Designing a nanobody against the phosphocarrier protein HPr

The surface this nanobody covers is made of helices and adjoining loops on HPr, a phosphocarrier protein from a gammaproteobacterium. It mixes hydrophobic side chains with charged ones.

Target sequence: MSEPMVIRHCCKIVNNHGLHTRSAAAIVELAKRFQCSIVLSSDKGESDATDMLRLMLLEASIDKEICIEASGEGAKEAVIAMTELIETGFGE

Starting nanobody: EVQLVESGGGLVQAGGSLRLSCVASGISLKNRLLAWYRQPPGNERDWVATIIKSVAIYADSVKGRFTVSRDNAKNTLYLQMNSLEPEDTATYYCWDLVNMIWGQGTLVTVSS

All structures here, and all verdicts on whether binding rises, falls or holds, come from computation and not from measurement. Residues are numbered sequentially along each chain, without an antibody numbering scheme. Mutations are always in the nanobody, and each step is compared with the reference, the best design up to that point.

1. What is the expected affinity change for the R32G/I57V/L97F variant? An increase, and it becomes the reference. In CDR1, R32 hydrogen-bonds to the backbone of HPr's G91, whereas glycine makes no lasting contact. In CDR2, valine rests on the target's R33 and F34 as isoleucine does. In CDR3, position 97 moves from the target's A26 to E29. The nanobody's V55 also gains contact with I80, and its K53 loses a backbone hydrogen bond to E84. No single mutation can be credited, and all three carry forward.

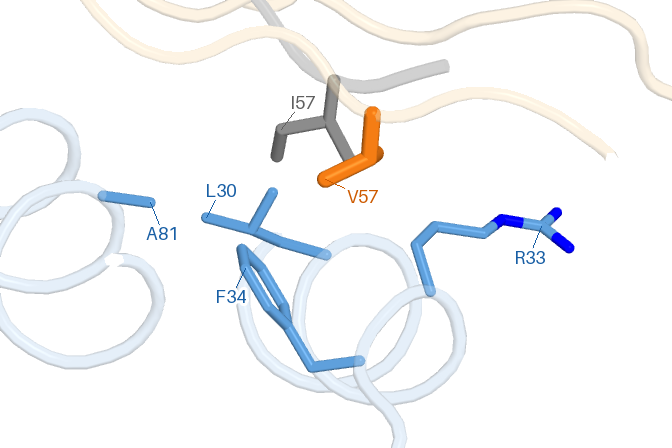
I57V beside HPr's L30, R33, F34 and A81, with the old side chain gray, the new one orange and target residues blue. These views use one predicted model apiece and draw its polar contacts as dashes; only those that persist from model to model count as bonds in the text.

2. Is the S54G variant worth pursuing for binding? No, it is predicted to bind far worse. S54 in CDR2 hydrogen-bonds to the target's E84 through both backbone and side chain. With glycine, no reliable complex emerges. Losing the hydroxyl and loosening the loop probably both undermine the hold on that carboxylate.

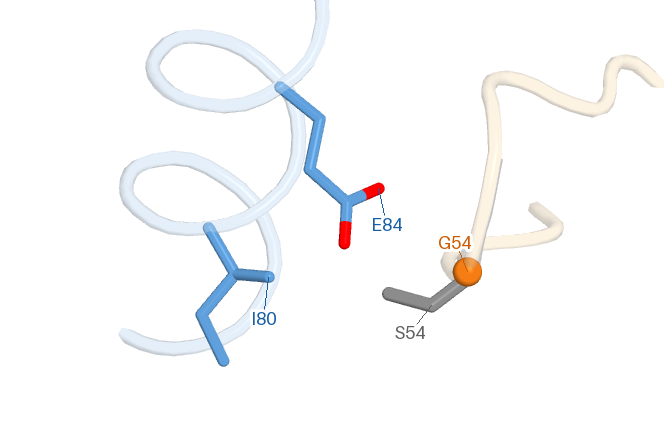
S54G with the target's I80 and E84.

3. Does T50M weaken binding? Yes, according to the prediction. T50 in CDR2 only grazes HPr's L30 and R33, while methionine lies against both. The added contact does not explain the loss, though the longer side chain may crowd the interface.

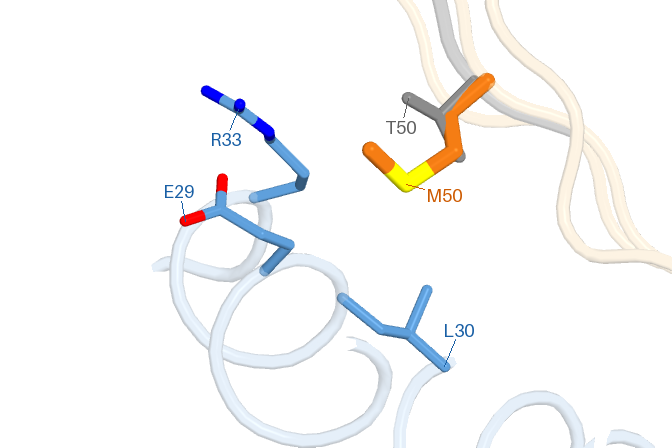
T50M with the target's E29, L30 and R33.

4. What is the expected affinity change for the V98E variant? A decrease. V98 in CDR3 touches the target's G91. Glutamate keeps that contact and adds a hydrogen bond from its backbone to HPr's R22, but forms no salt bridge. A partly buried charge without a partner may cost more than that bond returns.

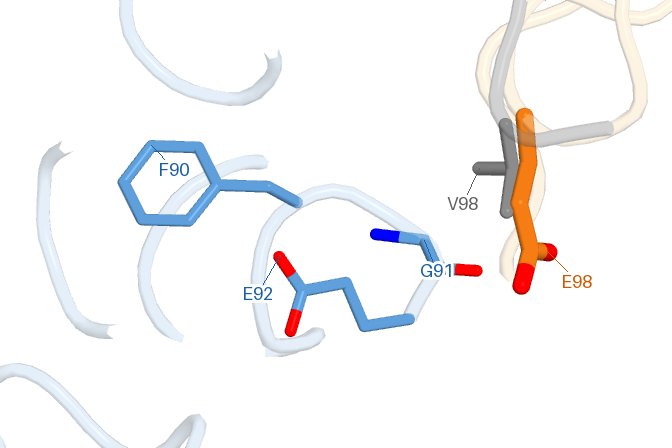
V98E with the target's F90, G91 and E92.

5. Is the S54R variant worth pursuing for binding? No, its modelled binding is weaker. Arginine keeps the backbone bond to HPr's E84 and replaces serine's side-chain hydrogen bond with a salt bridge. Opposite charges look attractive, but a short hydroxyl seems to suit this spot better than a long, flexible chain.

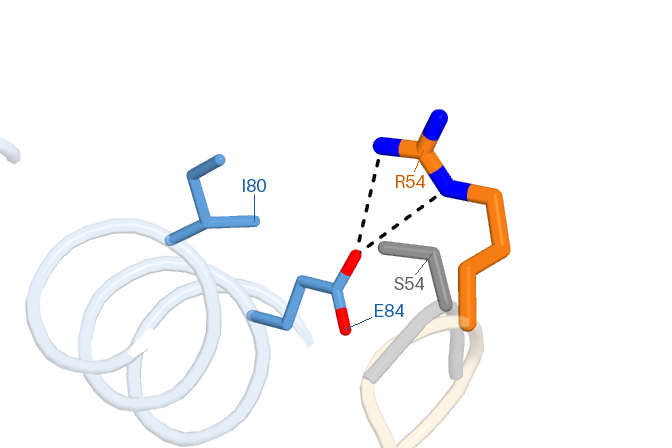
S54R with the target's I80 and E84.

6. Does V57W weaken binding? Yes, the predicted loss is large. Valine sits against the target's R33 and F34, and the tryptophan variant cannot be placed on HPr with confidence. The indole ring is probably too big for the space.

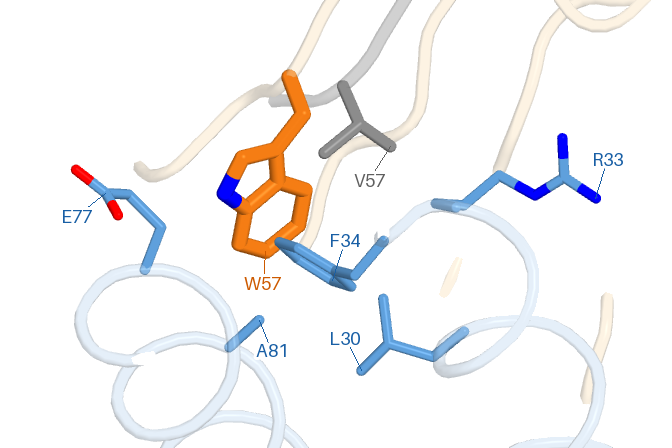
V57W with the target's L30, R33, F34, E77 and A81.

7. What is the expected affinity change for the V57P variant? A decrease. Proline still meets HPr's R33 and F34, and the nanobody's K53 regains its backbone bond to E84, so the contacts offer no clear cause. Proline's ring may constrain the backbone unfavorably.

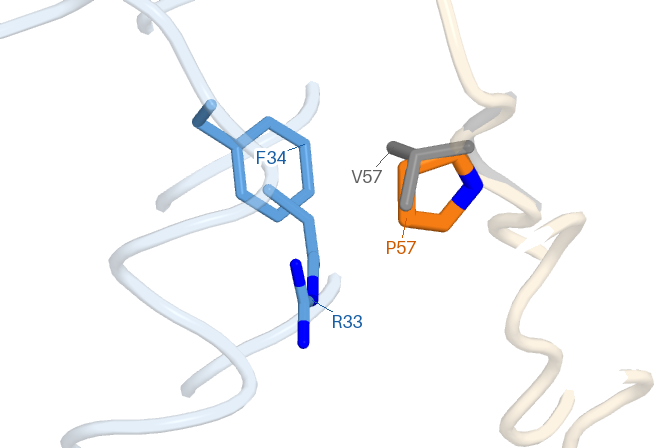
V57P with the target's R33 and F34.

8. Is the V98Y variant worth pursuing for binding? Yes, it is predicted to bind better and becomes the reference. Where valine reaches only the target's G91, tyrosine also covers L85 and F90, and its backbone hydrogen-bonds to R22. Glutamate makes the same backbone bond and fares worse, so the gain more likely comes from laying an aromatic ring over hydrophobic surface.

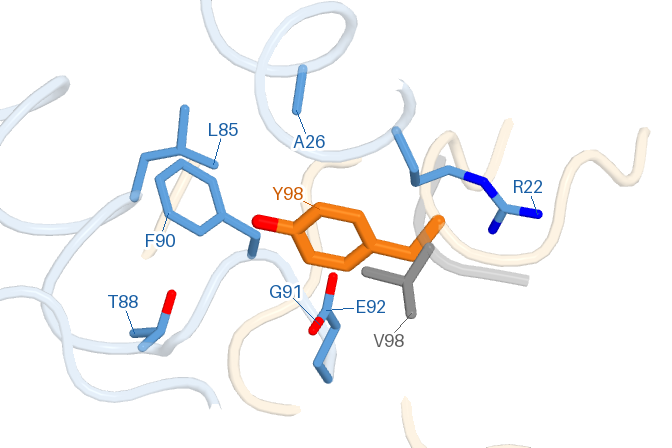
V98Y with target residues including R22, L85, F90 and G91.

9. Does I52V/K53G/S54K weaken binding? Yes, in the model it does. Within this stretch of CDR2, valine retains isoleucine's contacts with HPr's L30, A81, E84 and L85. K53 lies against E84 and T88, but glycine only brushes E84. Lysine at 54 also scarcely reaches E84 and loses both of serine's hydrogen bonds. A looser hold on E84 is a plausible cause, though the three mutations cannot be separated.

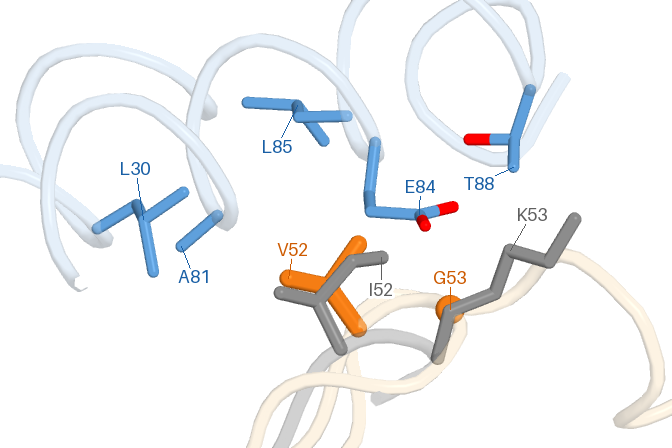
I52V and K53G with the target's L30, A81, E84, L85 and T88.

10. What is the expected affinity change for the L33T variant? A large decrease. L33 in CDR1 rests on the target's A26, and threonine leaves the model without a dependable binding position. A shorter, more polar side chain probably fails to fill the hydrophobic space against that helix.

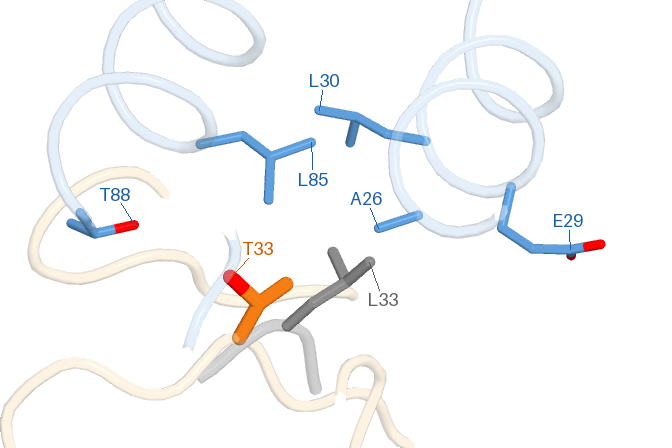
L33T with the target's A26, E29, L30, L85 and T88.

11. Is the I52D variant worth pursuing for binding? No, computed binding is much worse. Isoleucine nestles among HPr's L30, A81, E84 and L85, while aspartate yields no convincing complex. It would presumably bury a negative charge in a largely hydrophobic patch, right beside the acidic E84.

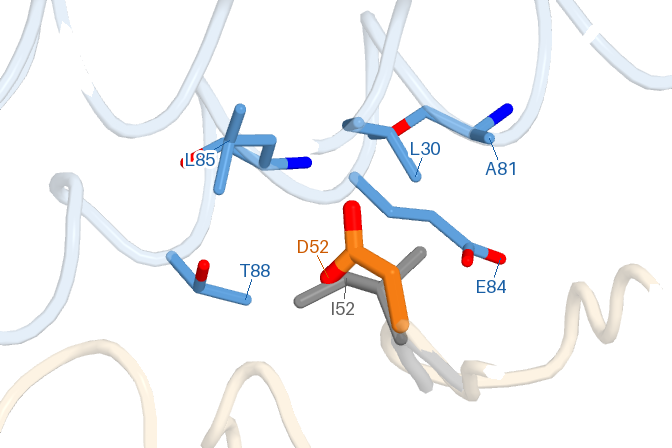
I52D, laid onto the reference's pose, with the target's L30, A81, E84, L85 and T88.

12. Does I52T weaken binding? Yes, it is predicted to. Threonine keeps the target's L30 and A81, trades packing against E84 for a hydrogen bond, and loses L85. The nanobody's K53 also recovers its backbone bond to E84. The new polar bonds apparently do not make up for the lost hydrophobic contact.

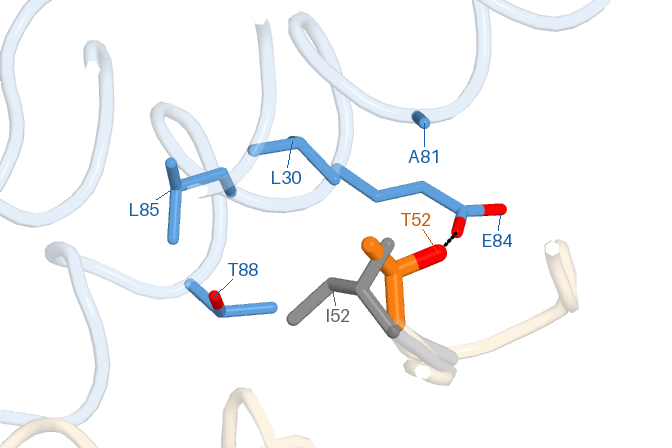
I52T with the target's L30, A81, E84, L85 and T88.

13. What is the expected affinity change for the I52H/K53D/F97K variant? A large decrease. In the reference, I52 fills its hydrophobic patch, K53 lies on HPr's E84 and T88, and F97 spans A25, A26 and E29. The variant has no trustworthy placement. It makes two hydrophobic positions polar and puts an acid near E84, and any of these could be responsible.

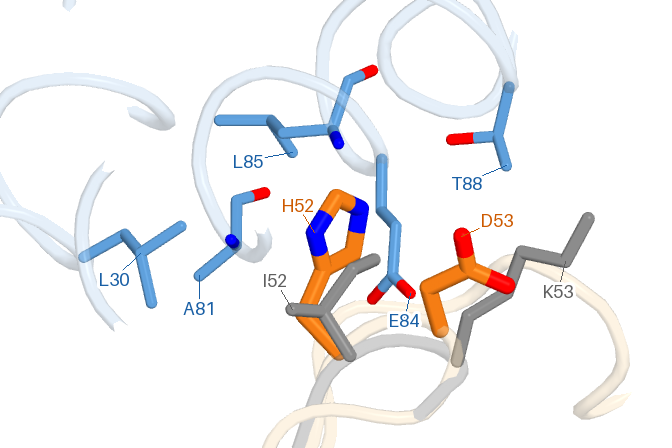
I52H and K53D, laid onto the reference's pose, with the target's L30, A81, E84, L85 and T88.

14. Is the V57E variant worth pursuing for binding? No, it is expected to bind far worse. Glutamate might seem a partner for the target's R33, but valine's contacts with R33 and F34 give way to an uncertain complex. Taken with tryptophan and proline, this suggests that the site prefers a modest, branched hydrophobic side chain.

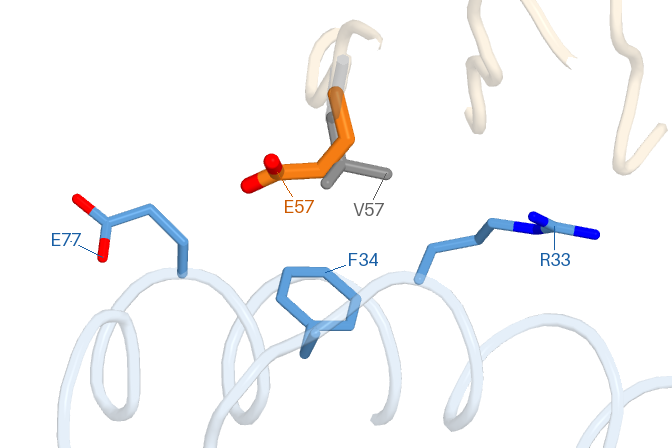
V57E with the target's R33, F34 and E77.

15. Does I52R weaken binding? Yes, and heavily, by the prediction. Arginine could in principle pair with HPr's E84, yet no credible complex forms. With both charges faring badly here, isoleucine's nonpolar fit against L30, A81 and L85 appears to be what matters.

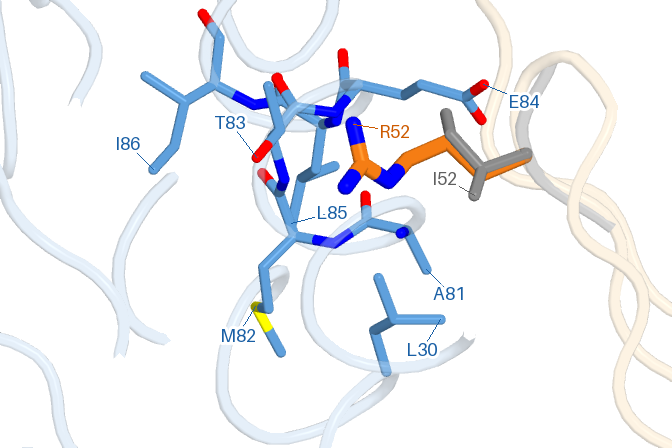
I52R, laid onto the reference's pose, with target residues including L30, A81, E84 and L85.

16. What is the expected affinity change for the M100D variant? An increase, and it becomes the reference. Neither methionine nor aspartate at this CDR3 position keeps in contact with HPr, although the nanobody's W95 now rests against the target's E29. The effect may be indirect, through the shape of the loop, but the contacts do not establish that.

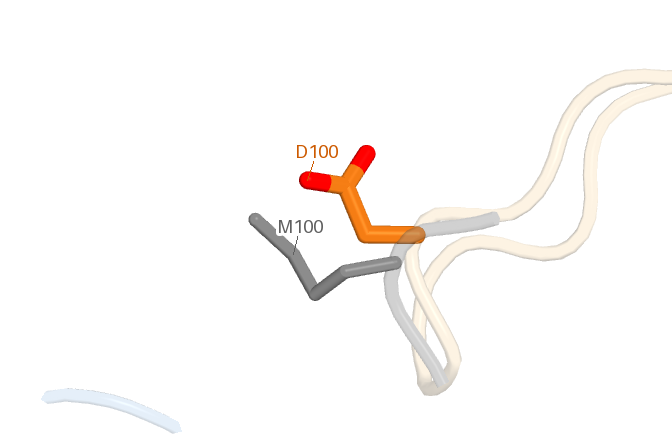
M100D, with no target residue close enough to be drawn.

The best design overall carries R32G/I57V/L97F/V98Y/M100D. It is predicted to bind far better than the starting nanobody, and its interface is modelled with confidence.

Final nanobody: EVQLVESGGGLVQAGGSLRLSCVASGISLKNGLLAWYRQPPGNERDWVATIIKSVAVYADSVKGRFTVSRDNAKNTLYLQMNSLEPEDTATYYCWDFYNDIWGQGTLVTVSS

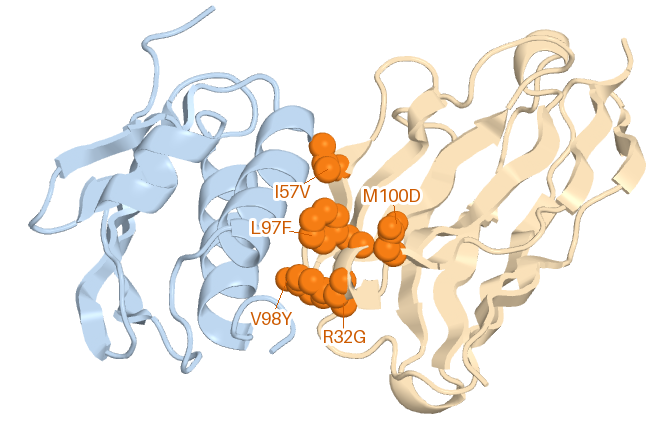
The whole final complex, with HPr pale blue, the nanobody pale orange and side chains that differ from the start as orange spheres.

What does HPr want from a binder? In CDR2, the predictions favor isoleucine at 52 against the target's L30, A81, E84 and L85, serine at 54 to hydrogen-bond with E84, and a compact hydrophobe such as valine at 57 against R33 and F34. They also favor leucine at 33, which in the final model covers A26, E29 and L30, and tyrosine at 98 over F90 and G91. The nanobody's F97 lies across A25, A26 and E29, and its framework residues Y37 and W47 meet R33, though none of these three is tested alone. Aspartate at 100 is favored without touching the target.

The predictions argue against polar or charged side chains at 52, glycine or arginine at 54, and tryptophan, proline or glutamate at 57. Threonine at 33, methionine at 50 and glutamate at 98 are also disfavored. Across these steps, a well-fitted side chain tends to serve predicted binding better than an added salt bridge or hydrogen bond.